Reading the interface of a reductase minibinder

The starting design is a 90-residue minibinder that lays its second strand along a target strand and rests its first helix on the neighbouring surface. Its target is a bacterial 3-oxoacyl-[acyl-carrier-protein] reductase, an enzyme of fatty acid synthesis.

Target sequence: MCAHNWGRIVNITSVAGVMGGYGQTSYGAAKAGLISLAKSVAIEGARFGITANAVLVGIANTDAYLGLPEAVRQRVEKRTAFNRPAEPQDIANAVAYLVSDEAQYMTGAVINMLGGLDLFLF

Starting design: HHRRYRLSPPRELDPGAPLPFDRGSIPVIIQVPEDADDALEILRVILEAILEVFEREDGRRRPVTAIVIRRDADGDVVRVERRDLRDDDD

The two are predicted to dock like this:
């Protein structure tokens, strides 16, 4: 039996901060904490075959999102490059890659799944 | 496809307990904010995709232990759940 360690750590940033939309400071603070944690664990885990990465999630097509008023949804969707929320499967595909054997050299990374949300100022 | 695996129902762990890096399973740790209802819904889809990855990696399917850690805004752990890969045909 192989005795080597193996592991995958994926930190998902807050999605609710985008849903609350208008208090971006708390969203940014939580995101920074999870990013910093992923980088620290990446350094410490590498000798054990453990990778640690963060995924930045913006708006996603969930029941909670669909429960928002249409005017609110349309406003936040315009802030994306695609004029739509991500599908949950889009995020899941990124995470699936990060936990796969093919991602063994990817550690300490921040994977942007915001659909361009962070590129629109004002 | 009739044949697929699923993760077991969640089993809550003591937040202070050591994380399992045991031989014989692949620890996959997903950390999410405690207050993000969207993240929890996305988490369900993430866990299904993780199962598909390990089913696809040929004859090297290994038991998967998924640990979901929920953290508050201060970074403190508020909940830890364990799920294991199970044959869904049962």
């Amino acid at each position: 039996m192989c005795a080597h360690n193996w592991g995958r750590i994926v930190n998902i940033t807050s999605v609710a901060g985008v849903m609350g939309g208008y208090g971006q400071t708390s969203y940014g603070a939580a995101k920074a904490g999870l990013i910093s944690l992923a980088k620290s664990v990446a350094i410490e885990g590498a000798r054990f075959g453990i990778t640690a990465n963060a995924v930045l999630v913006g708006i996603a097509n969930t029941d909670a999102y669909l429960g928002l008023p249409e005017a609110v949804r349309q406003r936040v969707e315009k802030r994306t490059a695609f004029n739509r929320p991500a599908e949950p499967q889009d995020i899941a595909n990124a995470v699936a890659y990060l936990v796969s054997d093919e991602a063994q050299y990817m550690t300490g990374a921040v994977i942007n799944m915001l659909g361009g949300l962070d590129l629109f100022l004002f | 496809h009739h044949r697929r695996y699923r993760l077991s129902p969640p089993r809550e762990l003591d937040p202070g307990a050591p994380l399992p890096f045991d031989r014989g399973s692949i620890p996959v740790i997903i950390q999410v904010p405690e207050d993000a209802d969207d993240a929890l819904e996305i988490l369900r889809v993430i866990l299904e995709a993780i199962l598909e990855v390990f089913e696809r990696e040929d004859g090297r399917r290994r038991p998967v232990t998924a640990i979901v850690i929920r953290r508050d805004a201060d970074g403190d752990v508020v909940r830890v759940e364990r799920r294991d890969l199970r044959d869904d045909d049962d």

Binder residues P27, I29 and Q31 form backbone hydrogen bonds with the target's R8, V10 and I12, while the binder's helix covers the target's T62 loop and the helix running from P88 to V99. All structures and binding effects here are a computer model's predictions, not measurements. Each variant is compared with the parent sequence, meaning the best design so far. Mutations always refer to the binder.

Q: Helix residue I46 touches the target's I12, A92 and V95, and V53 touches its A96 and S100. Should I46Y+V53F go into the affinity-maturation round?

A: No; it is predicted to undermine binding severely. No reliable pose emerges. Two aromatic rings may be too bulky between these helices, though either could be responsible.

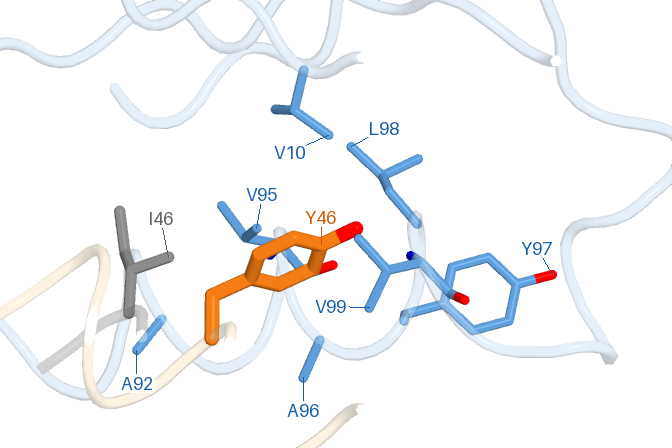
I46Y on the parent's pose near target A92, V95 and V99, with the old side chain gray, the new one orange and target residues blue. Throughout, dashed lines are the polar contacts of just the one model drawn; the text goes by what most predictions agree on, which may be fewer bonds.

Q: R71, in the third strand, grazes the target's L34 and L37. Does the R71P variant bind more tightly than the parent sequence?

A: No; predicted binding is weaker. P71 makes no lasting target contact. Proline lacks a backbone NH and may disturb the binder's own sheet.

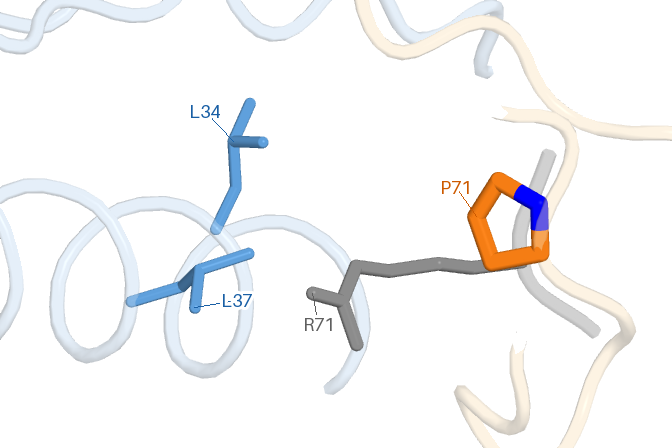
R71P beside target L34 and L37.

Q: P27 lies against the target's W6 and G7 and bonds to R8, while binder I50 touches target V99. Does P27F+I50T leave binding intact?

A: No, it impairs modelled binding. The strand slides, so F27 bonds to the target's R8 and V10 while I29 and Q31 each lose a former partner. T50 still reaches target V99. Either the ring or the more polar threonine could be costly.

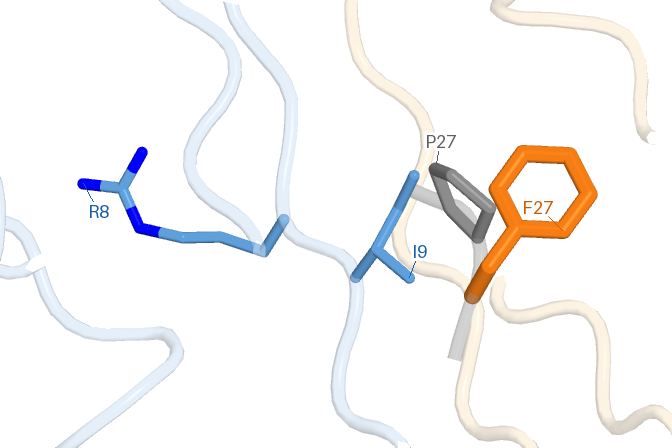
P27F near target R8 and I9, with the old binder laid onto the new pose.

Q: D38 hydrogen-bonds to the target's T62, and E41 touches T62 and bonds to the backbone of the like-charged D63. What is the effect of D38E+E41A?

A: Neutral: predicted binding is about the same. Neither new residue holds a steady contact, so these polar interactions seem dispensable, or their loss is offset by relief of charge repulsion. The starting design stays the parent sequence.

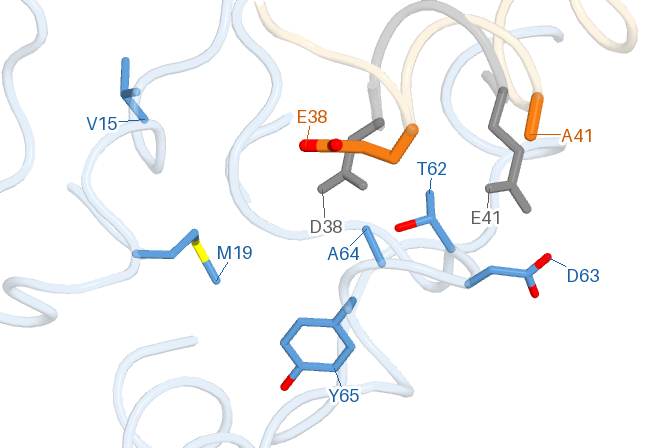
D38E+E41A near target T62, D63 and A64.

Q: A39 brushes the target's V15, and I42 sits against its T62, P88 and I91. Would you expect A39Y+I42Q to help the binder engage?

A: No, it should hinder engagement greatly. Q42 keeps the target's P88 and I91 but loses T62, Y39 finds no stable partner, and several strand contacts disappear. A polar amide may suit this largely nonpolar patch poorly, although the tyrosine could also contribute.

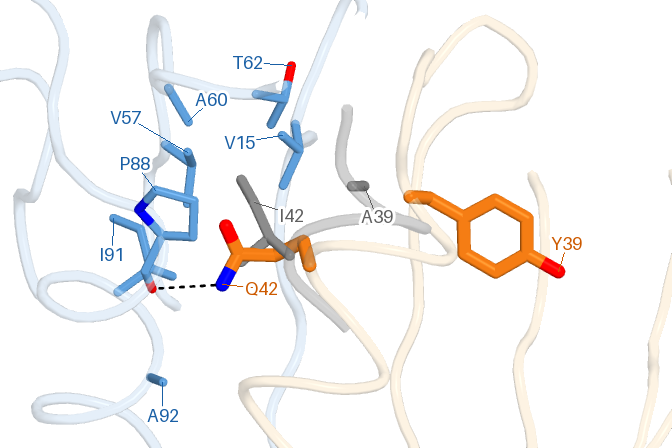
A39Y+I42Q near target V15, T62, P88 and I91.

Q: Strand residue V28 lightly touches the target's R8 and V99, and D38 bonds to its T62. Should V28A+D38S go forward?

A: No; it seems to undermine predicted binding badly, leaving no dependable pose. Since losing D38's contacts was tolerated earlier, suspicion falls on V28, which may brace the strand. Neither mutation is tested alone.

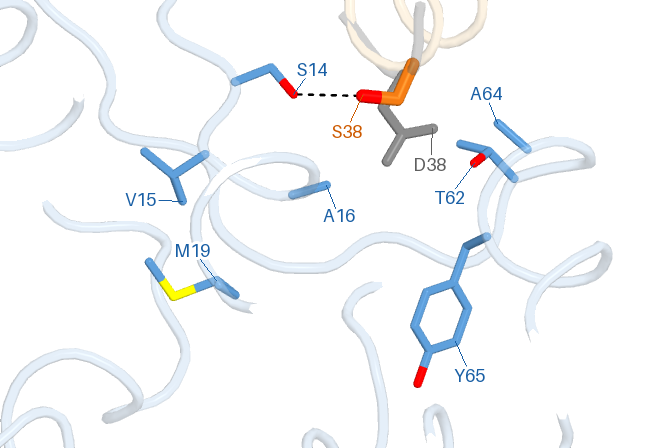
D38S near target V15, M19 and T62.

Q: Loop residue R23 touches the target's A3, and P27 contacts its W6, G7 and R8. Does R23Q+P27L bind more tightly than the parent sequence?

A: Yes, it is predicted to bind more tightly, and it becomes the parent sequence. The strand pairing shifts by two residues: L27 bonds to the target's R8 and V10 and rests on I9. Binder G24 gains a backbone bond to target W6, and Q23 meets target F48. Replacing proline frees a backbone NH, which plausibly supports the new pairing. F27 offered that too without a gain, so side-chain fit or the accompanying mutations must also matter.

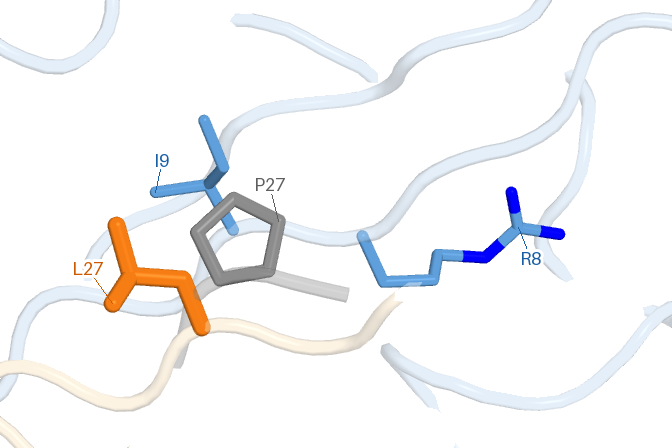
P27L near target R8 and I9, with the old binder laid onto the new pose.

Q: I29 now bonds to the target's V10 and I12 and touches N11. Does I29F leave binding intact?

A: No, computed binding is impaired. F29 keeps those interactions and adds target I9, while binder V53 loses target S100. The contacts do not clearly explain the decline; isoleucine may simply suit this strand better.

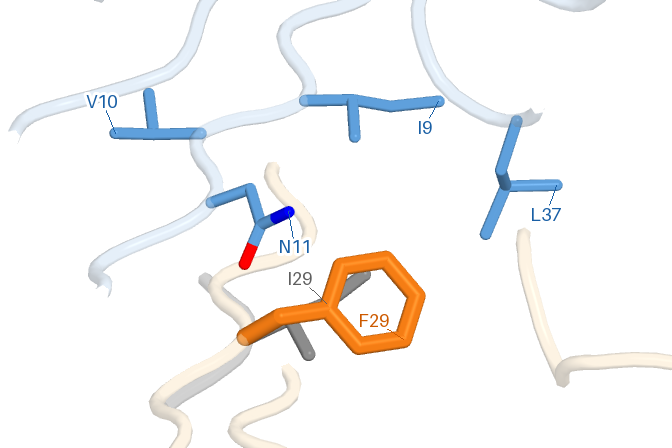
I29F beside target I9, V10 and N11.

Q: L27 pairs with the target's R8 and V10 and touches I9, while Q31 hydrogen-bonds to its N11 and I12. How does L27M+Q31A affect binding?

A: Very unfavourably: predicted binding suffers heavily, and the model settles on no trustworthy pose. Alanine cannot make a side-chain hydrogen bond, and flexible methionine may fit less snugly than leucine, so both ends of the strand could loosen.

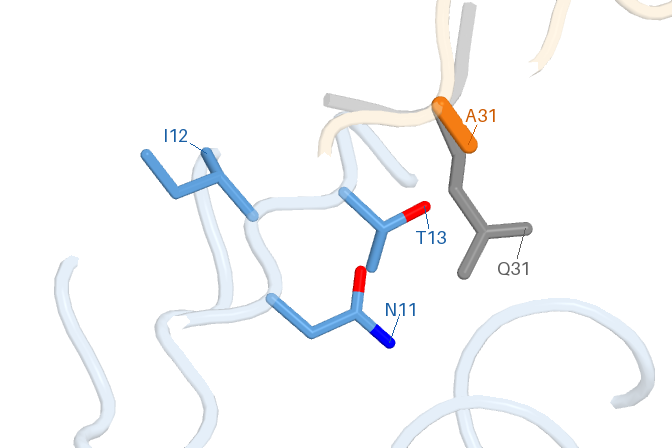
Q31A on the parent's pose beside target N11, I12 and T13.

Q: I46 rests on the target's A92 and V95, and V53 on its A96 and S100. Would you expect I46S+V53T to help?

A: No, it should hinder engagement. S46 keeps both neighbours, but T53 loses target A96, and the strand slips back toward its original pairing. Hydroxyl groups probably anchor the helix less well on this hydrophobic face.

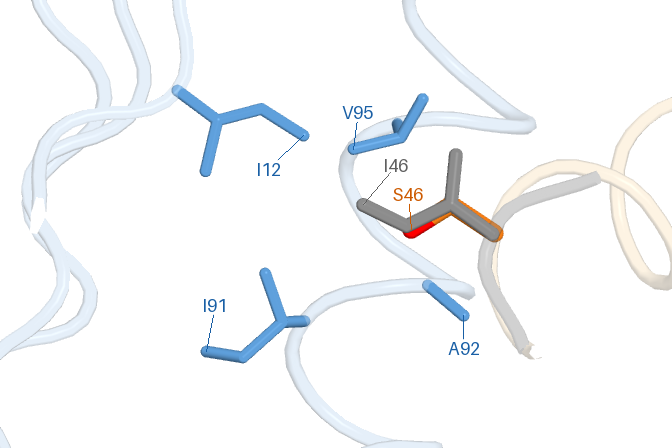
I46S near target I12, A92 and V95.

Q: Loop residue G24 makes a backbone hydrogen bond with the target's W6. Should G24Y go into the next round?

A: No; the prediction is that it weakens binding. The bond disappears, and Y24 finds nothing steady in exchange. Glycine may permit a backbone shape that tyrosine resists.

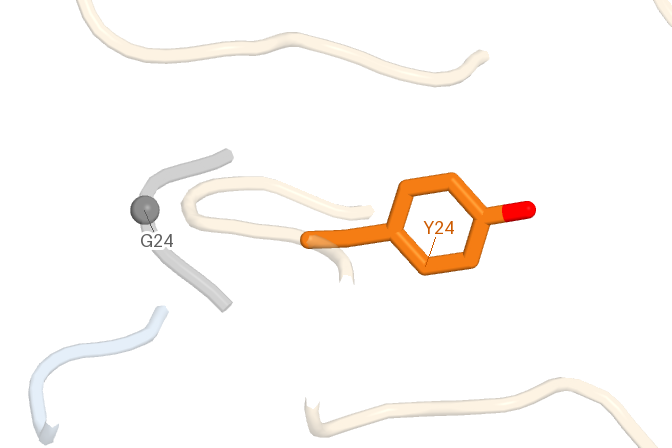
G24Y with the old binder laid onto the new pose and no target residue close enough to draw.

Q: L27 bonds to the target's R8 and V10 and leans on I9. Does the L27F variant bind more tightly than the parent sequence?

A: No; modelled binding is weaker. The backbone bonds survive, but the contact with target I9 goes, as does binder F21's contact with target G7. This single mutation suggests that leucine fits here better than a flat ring.

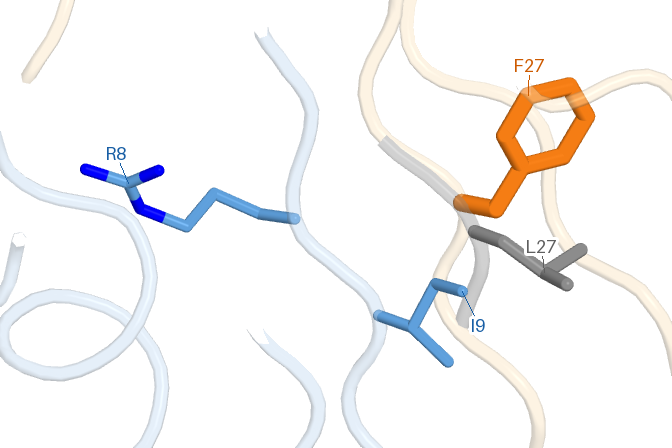
L27F beside target R8 and I9.

Q: Q31 hydrogen-bonds to the target's N11 and pairs with the backbone of I12. Does Q31E leave binding intact?

A: Yes, and it is predicted to improve it, so this variant becomes the parent sequence. E31 keeps both bonds, lies against target N11 and adds a backbone bond to target S14. The longer pairing likely secures the strand's end, though the contacts do not show why a negative charge encourages it.

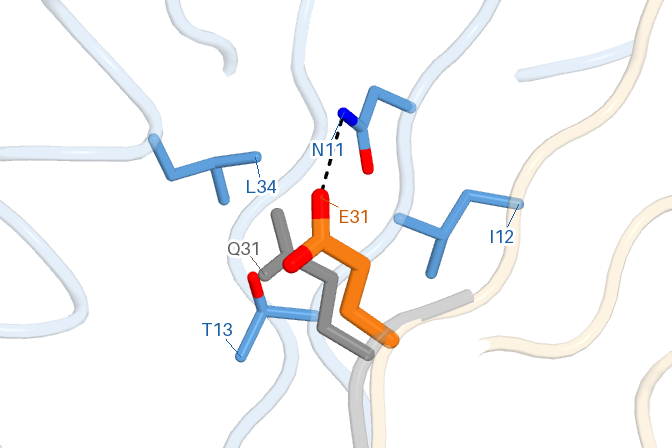
Q31E beside target N11, I12 and T13.

Q: D14 has no lasting target contact, and Q23 touches the target's F48. What is the effect of D14P+Q23R?

A: Neutral: computed binding is essentially unaltered, and neither mutation is kept. P14 stays clear of the interface, while R23 touches the target's H4 and F48. This loop position seems to accept either long polar side chain.

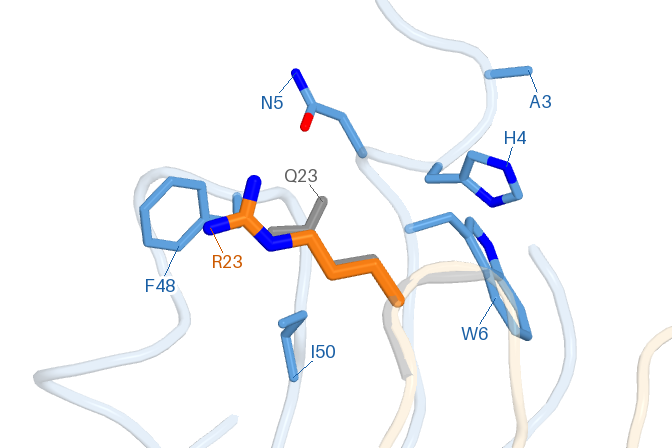
Q23R near target H4, W6 and F48.

Q: R4 also lacks a steady target contact, while Q23 rests on target F48. Would you expect R4P+Q23R to help?

A: No, predicted engagement seems unaffected, and the parent sequence stands. P4 makes no regular contact, and R23 touches the target's F48 and I50. Two neutral returns to arginine suggest that P27L drove the earlier gain, although each includes a second mutation.

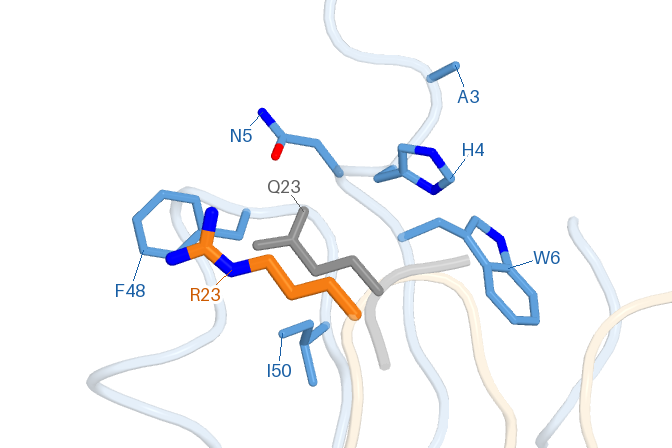
Q23R near target W6, F48 and I50.

Q: I42 touches the target's T62 and I91, and binder R62 lies against target W6. Should I42F+R62L go forward?

A: No; it is expected to undermine binding. F42 adds the target's A60 and P88, and L62 still touches target W6, so lost contacts do not explain the result. The ring may crowd the helix, or the arginine's charge may be missed.

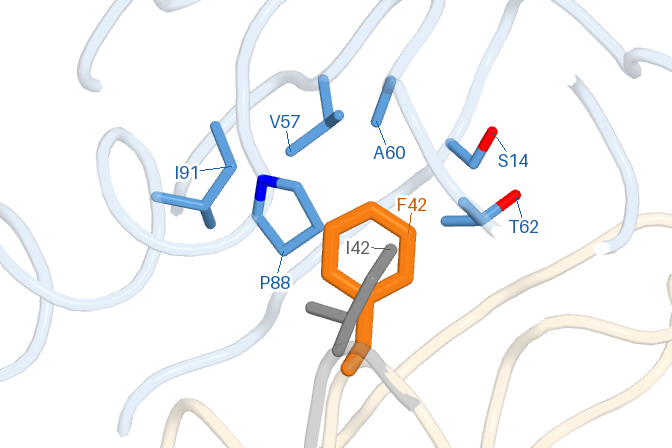
I42F near target A60, T62, P88 and I91.

The best design overall carries R23Q+P27L+Q31E. It has a confidently modelled interface and is predicted to bind far better than the start.

Final design: HHRRYRLSPPRELDPGAPLPFDQGSILVIIEVPEDADDALEILRVILEAILEVFEREDGRRRPVTAIVIRRDADGDVVRVERRDLRDDDD

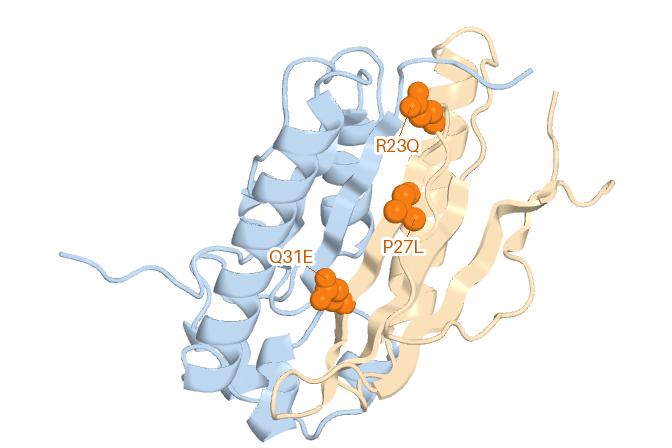
The final complex, with the target pale blue, the binder pale orange and the changed side chains as orange spheres.

The predictions favour a binder that pairs its backbone with the target from W6 to S14. Along that stretch they prefer glycine at binder position 24, leucine at 27 against target I9, isoleucine at 29, and glutamate at 31 to hydrogen-bond with target N11. Valine at 28 is probably worth keeping.

On the binder's helix, they favour medium-sized aliphatic side chains: I42 against the target's T62 and I91, I46 against its A92 and V95, and V53 against its A96 and S100. This evidence comes from paired mutations, so individual contributions remain uncertain. Binder positions 4, 14, 23 and 41 look more forgiving, and 38 accepts glutamate alongside A41.

The predictions argue against aromatic residues at binder positions 24, 27 and 29, bulky or polar replacements on the helix's hydrophobic face, and proline at 71 or, probably, 27. Extra contacts alone do not guarantee better predicted binding.